User: A proline sits between two leucines in a loop of MraZ, a transcriptional regulator from Bacillota. What does a 65-residue minibinder need to fit this loop and the surface around it?

Target: MFIGEHFHTIDSKGRIIVPSKFRDELGDSFIVTKGLDNCLFVYPQNEWKRFEEKLRTLPLTSRDARAFVRLFFSGATECSLDKQGRINLPANLRQHAKIDKEVVTIGVSTRVEIWSKEEWDRYNDSDELSYDAIAEKMVELGI

Starting binder: SNLTEKQLLPILRRYARRGKIAKLVVFYVENQENPGIRKVTERVLAEAKDEEVKIVLRDLLEALD

Co-folded model of the target and the binder:
Amino acid sequence: MFIGEHFHTIDSKGRIIVPSKFRDELGDSFIVTKGLDNCLFVYPQNEWKRFEEKLRTLPLTSRDARAFVRLFFSGATECSLDKQGRINLPANLRQHAKIDKEVVTIGVSTRVEIWSKEEWDRYNDSDELSYDAIAEKMVELGI
Amino acid sequence: SNLTEKQLLPILRRYARRGKIAKLVVFYVENQENPGIRKVTERVLAEAKDEEVKIVLRDLLEALD
């Protein structure tokens, strides 16, 4: 299970450090694809296979849903950790996530997400935050 | 642990009202085994107005059968 936030940077060659806490569960090789916001989704191989199988069994009659599925799979690439625990992010994925220098990597239960710091701050400042703020308040109240 | 129906409902309702087709699909796949997902999906379908959203929600319900 992936949890927490980790702040770091991308180097001039397009490499980022994968947080050490995530490496054992991610394994040496994992799938990175475009996220549904301006971010990247990162799946361990077993979670990717499970997700793929579930998605393929959906009887999708919606044209928009089928178009999404096509783009989600066609945008996916396999990334491997180097000896220093880094991955190279392809340029198309960096462009989707608007990554320039500062990167935030977060754990979201079964997946990891990679965000630019700027896009992460923008996401947390939006109206979407009202749900997260309510959830945090419920935790503080012991609910 | 699984999200409760009270936690699932506002998320699915928000995505449905905003027409977020991709978010509906991904969220469903991630929560497909949650025992509350069918009931919540049925409630959101009953209130949905966008035709593409309705199509997707019906497809998702059929997948649970």

Model: Every structure and binding effect here is a computed estimate, not a measurement. The binder's helix 4 lies along that loop, target L58 to S62, which includes the proline, P59. Its helix 2 covers the target's nonpolar L36, F51 and F68, with salt bridges around the edge.

User: What is the expected binding outcome of A22→W, Q32→E and E52→N together in the binder?

Model: Diminished binding is predicted. Binder A22 originally rests on target F68, Q32 lies against target K54, and E52 hydrogen-bonds to target S62. The candidate cannot be placed reliably. Tryptophan may crowd F68, but no single mutation can be blamed.

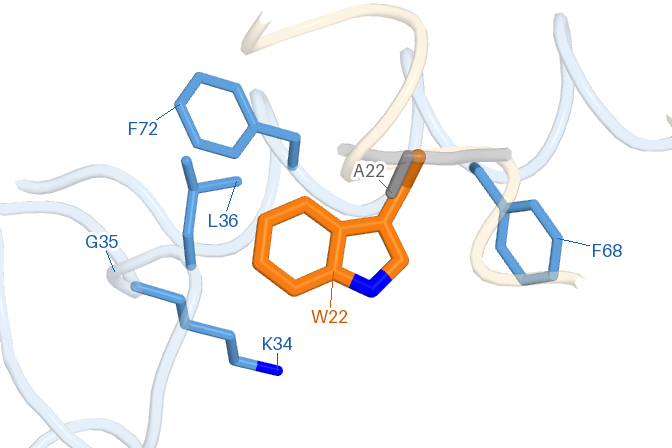
A22→W near target L36, F68 and F72, with the old side chain gray, the new one orange and target residues blue. Throughout, dashed lines are the polar contacts of just the one model drawn; some don't hold up in repeat predictions, and the text doesn't count them.

User: Weaker or stronger: the binder with E30→G, I55→V and A63→V?

Model: Weaker, by prediction. These mutations alter a salt bridge to target R111, packing against target T61 and S62, and a contact with target P59, respectively. No dependable complex emerges, and their effects cannot be separated.

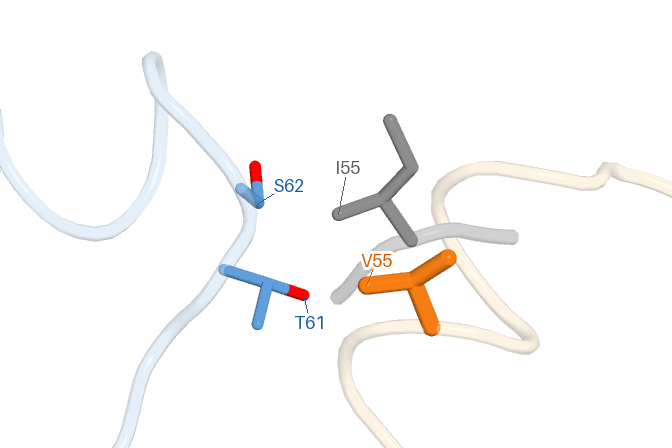
I55→V beside target T61 and S62.

User: Does E30→M hurt binding?

Model: No, predicted binding is essentially unchanged. Methionine gives up the salt bridge to target R111 and settles against target L36, F41 and F51. The binder shifts, and its K23 loses a salt bridge to target D37. New packing plausibly offsets the losses. The start remains the best design so far.

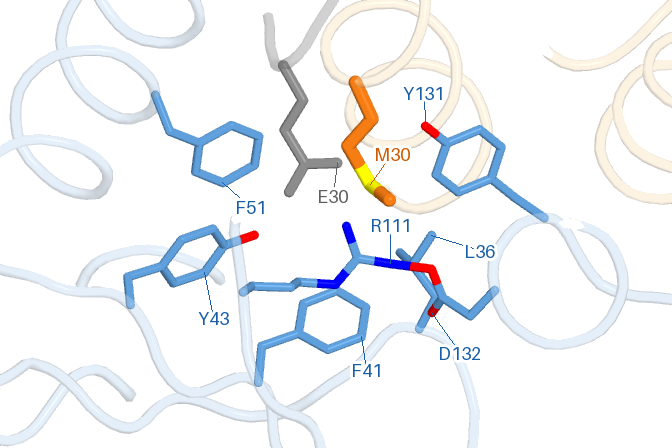
E30→M among target L36, F41, F51 and R111.

User: Would K23→H hurt the binder's grip on the target?

Model: No, it is predicted to improve it. Histidine keeps lysine's contact with target L36 and replaces the salt bridge to target D37 with a hydrogen bond. A compact ring may suit this partly nonpolar spot better than a long, flexible charged chain. H23 is carried forward.

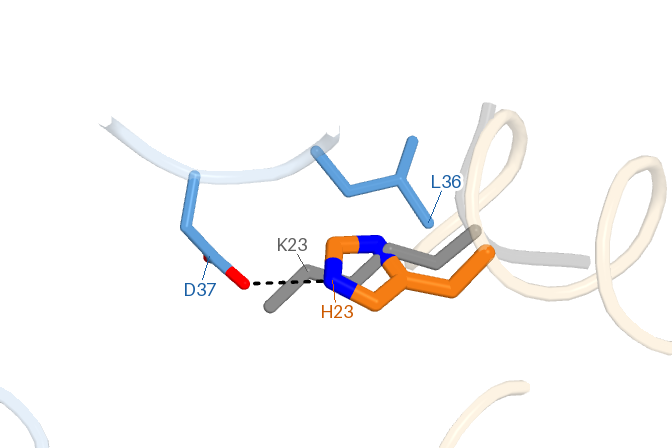
K23→H beside target L36 and D37.

User: Can I order A22→I, E33→W and D59→Q together without worrying about losing binding?

Model: No, predicted binding drops sharply. Beforehand, binder A22 touches target F68, E33 pairs with target K54, and D59 hydrogen-bonds to target T61 and the backbone of T61 and S62. The candidate has no convincing placement, and any of the three could be responsible.

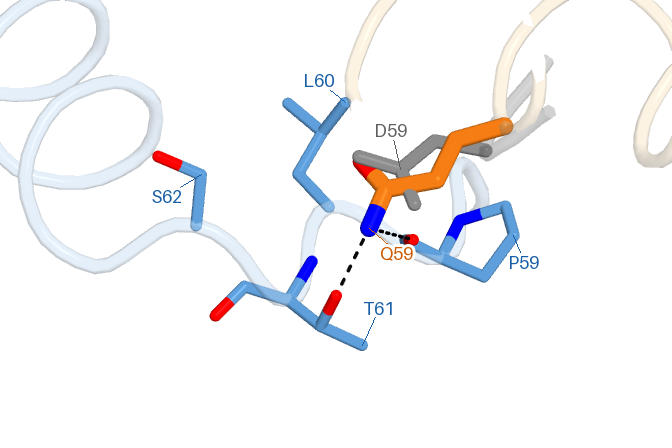
D59Q, written here as D59→Q, at the target loop from P59 to S62.

User: What is the expected outcome of D59→L alone?

Model: Greatly diminished binding is expected, with no reliable bound arrangement. Leucine resembles aspartate in shape but its side chain cannot accept hydrogen bonds, so it would presumably leave the target loop's polar groups without a partner.

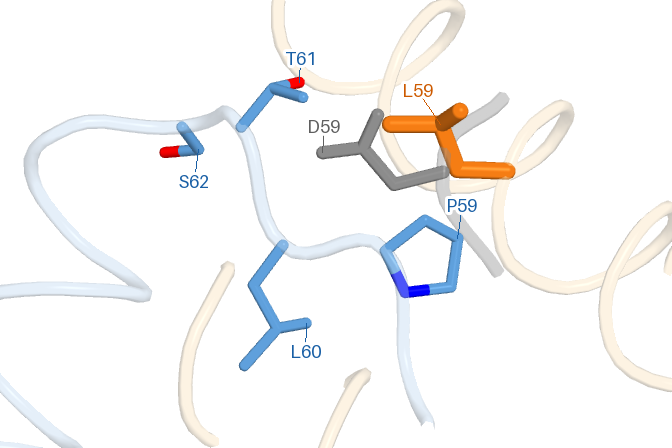
D59→L beside target P59, L60, T61 and S62.

User: Weaker or stronger with V29→W?

Model: Much weaker, in the prediction. Valine nestles among target F51, K54 and L55, whereas the tryptophan candidate finds no clear fit. The space is probably too tight for a double ring.

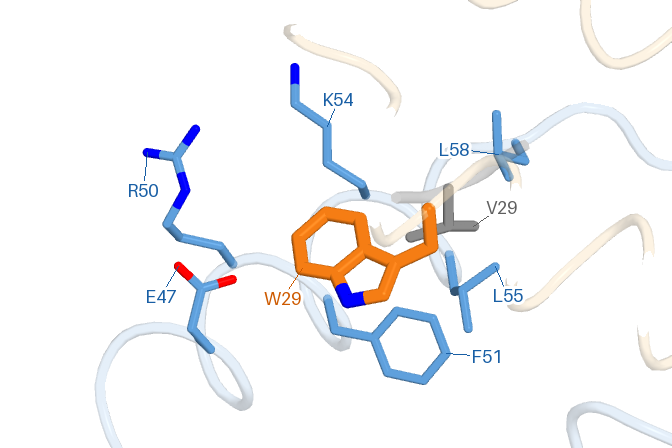
V29→W among target F51, K54 and L55.

User: Does I21→Q hurt binding?

Model: Yes, it hurts predicted binding. Isoleucine lies against target D64 and A65. Glutamine instead hydrogen-bonds to target S62 and D64, while binder E52 loses its own bond to S62. The new bonds apparently fail to repay what is lost.

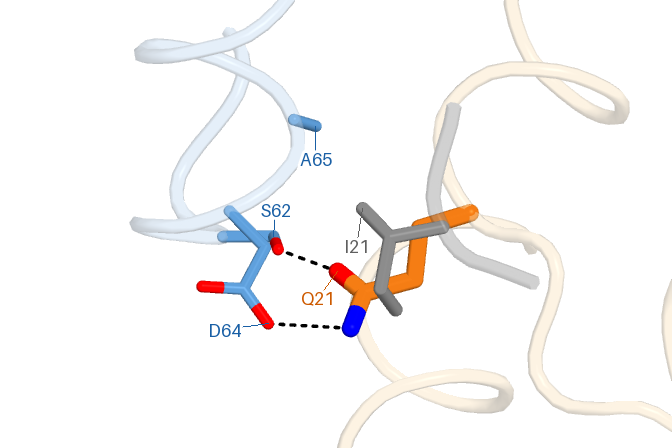
I21→Q near target S62, D64 and A65.

User: Would E62→K hurt the binder's grip?

Model: No, the modelled grip improves greatly, making this the best design so far. Neither side chain holds a steady target contact in this comparison, and the added packing of binder H23 on target D37 hardly explains so large a gain. A more favorable overall charge is one possibility.

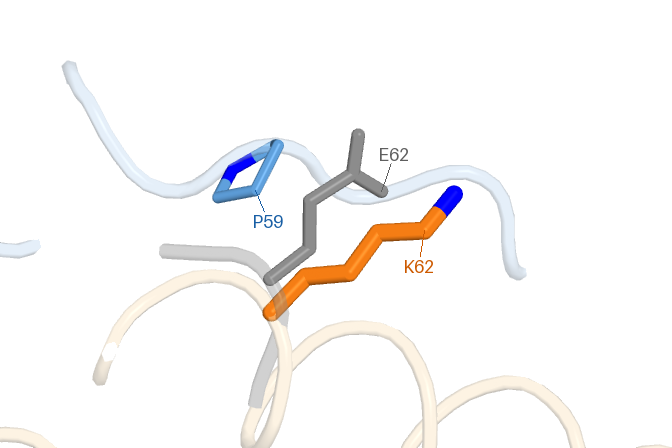
E62→K shown with target P59.

User: Can I order R13→K, I21→V and D59→N together without losing binding?

Model: No, a large drop is predicted, and the complex becomes uncertain. Binder R13 has no lasting target contact to lose. Valine shortens the side chain facing target D64 and A65, and asparagine removes the charge facing target T61. Those two are plausible causes, but neither is isolated.

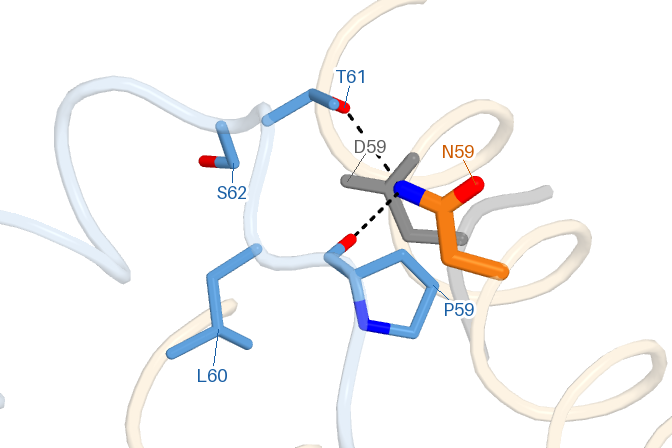
D59→N at target P59, L60, T61 and S62.

User: What is the expected outcome of A63→E?

Model: Binding is expected to diminish. Alanine touches target P59, and glutamate reaches target L58 as well. Placing a charge against these nonpolar residues may cost more than the extra contact returns.

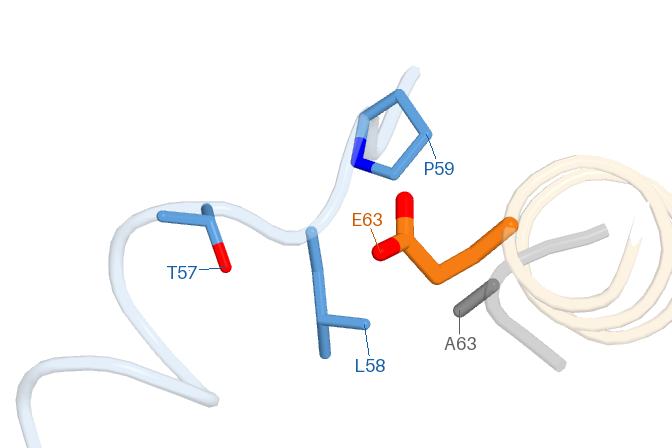
A63→E beside target T57, L58 and P59.

User: Weaker or stronger with I21→M?

Model: Far weaker, as modelled. Isoleucine's packing on target D64 and A65 gives way to glancing contact with S62 and D64, and binder H23 loses its hold on target D37. Being nonpolar seems insufficient here without the matching shape.

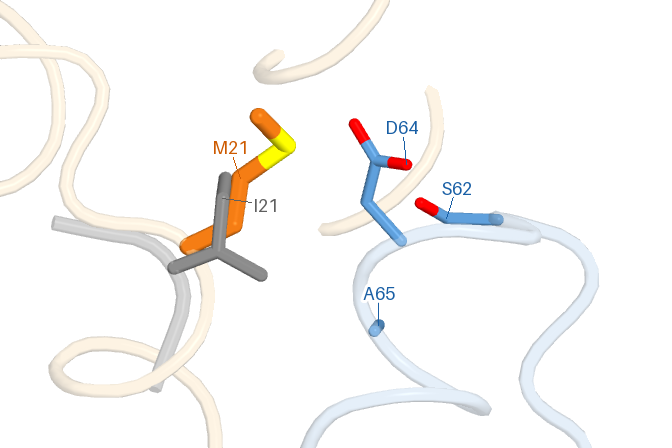
I21→M near target S62, D64 and A65.

User: Does combining K6→E, R14→S and L60→F hurt binding?

Model: No, it is predicted to help, and all three are carried forward. Binder position 6, previously without a steady contact, now grazes target M138. Position 14 trades a faint touch on target L129 for one on I134. Binder F60 rests on target L58, as the leucine did.

Elsewhere, binder Q32 gains a hydrogen bond to the backbone of target K54, binder A63 moves from target P59 to L58, and binder D59 loses its contacts with target L60 and S62. The ring may cover L58 better, but the credit belongs to the set.

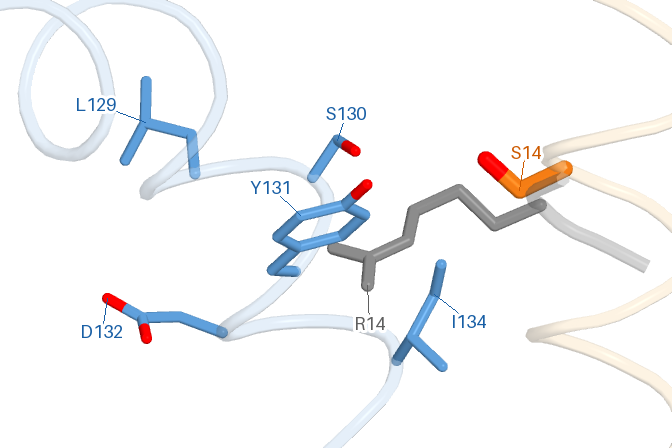
R14→S near target L129, Y131 and I134.

User: Would D59→T hurt the binder's grip?

Model: Yes, it is predicted to weaken it severely. Threonine touches target P59 and L60 but makes none of aspartate's hydrogen bonds to target T61, and binder I55 also loses contact with T61. A short hydroxyl side chain seems a poor substitute for the carboxylate.

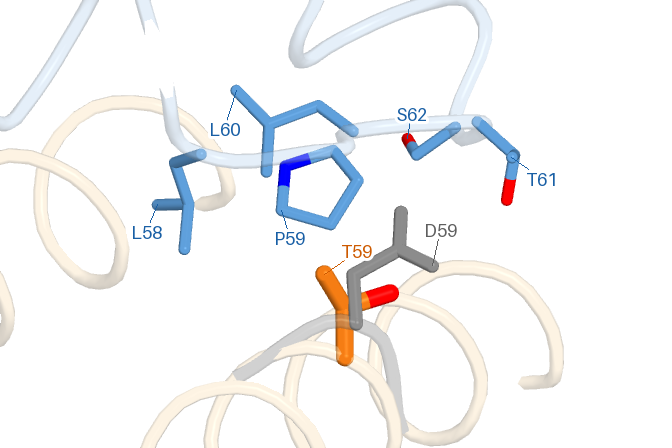
D59→T along the target loop from L58 to S62.

User: Can I order I21→L without worrying?

Model: No, computed binding falls steeply. Leucine keeps the contact with target D64 but loses A65, and binder H23 and V26 lose packing on target D37 and F41, respectively. Moving the side chain's branch by one carbon may change how helix 2 sits.

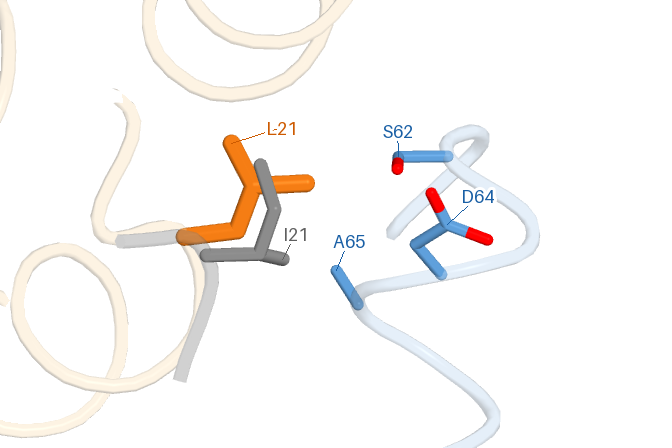
I21→L near target S62, D64 and A65.

User: What is the expected outcome of A63→E, now that the binder carries F60?

Model: Diminished binding is predicted again. Alanine here touches target L58, while glutamate spreads over target T57, L58 and P59, and binder Q32 loses its bond to the backbone of target K54. The charge still appears mismatched to this surface.

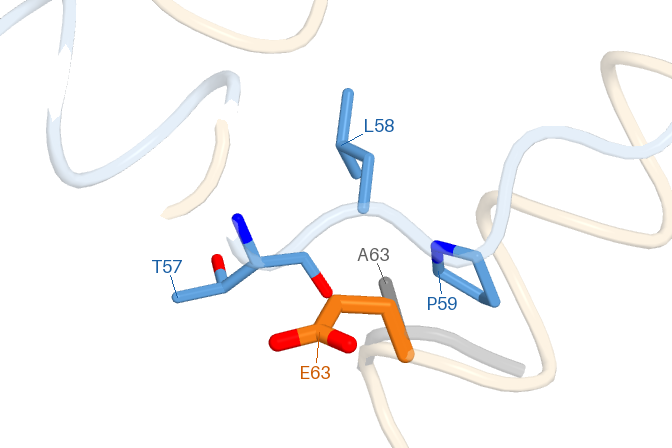
A63→E with target T57, L58 and P59.

User: Weaker or stronger with I11→T?

Model: Neither, by prediction. Isoleucine only brushes target I134, and threonine makes no lasting contact, so there is probably little to lose, although binder V26 slips off target F41. The mutation is not kept.

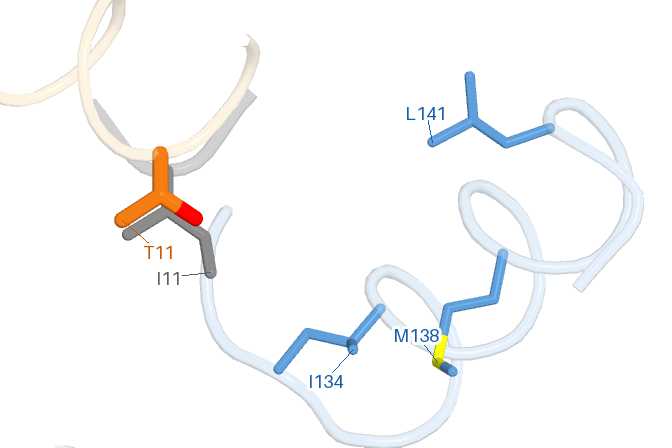
I11→T near target I134, M138 and L141.

User: Which design comes out best overall?

Model: The candidate carrying K6→E, R14→S, K23→H, L60→F and E62→K. It is predicted to bind far better than the start, and its interface is modelled with confidence.

Its sequence: SNLTEEQLLPILRSYARRGKIAHLVVFYVENQENPGIRKVTERVLAEAKDEEVKIVLRDFLKALD

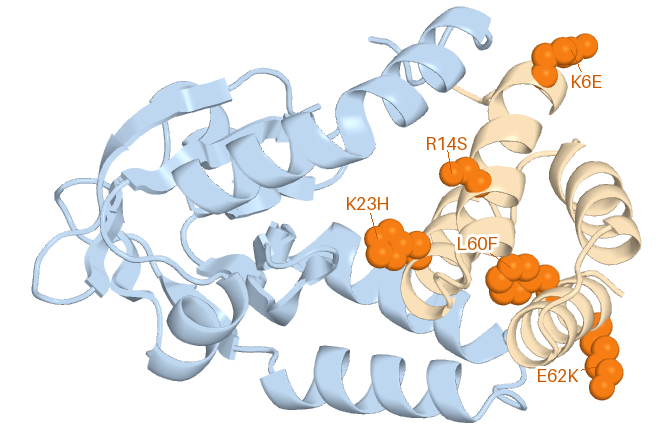
The whole final complex, with the target pale blue, the binder pale orange and side chains that differ from the start as orange spheres.

User: What does this target want from a binder?

Model: The predictions favor aspartate at binder position 59, hydrogen-bonded to the side chain and backbone of target T61, and isoleucine at 21, fitted against target D64 and A65. They prefer compact valine to tryptophan at 29, which joins binder A22, V25 and V26 in covering the target's nonpolar patch around F51 and F68.

Around that core, they favor histidine at binder position 23 against target L36 and D37, and alanine over glutamate at 63. Binder F60 on target L58 has support only as part of a set. Lysine is strongly preferred to glutamate at binder position 62 despite lacking a steady contact, while 30 accepts either a salt bridge or nonpolar packing.

The predictions argue against bulk at binder position 29, a negative charge at 63, and even modest-looking replacements for I21 or D59.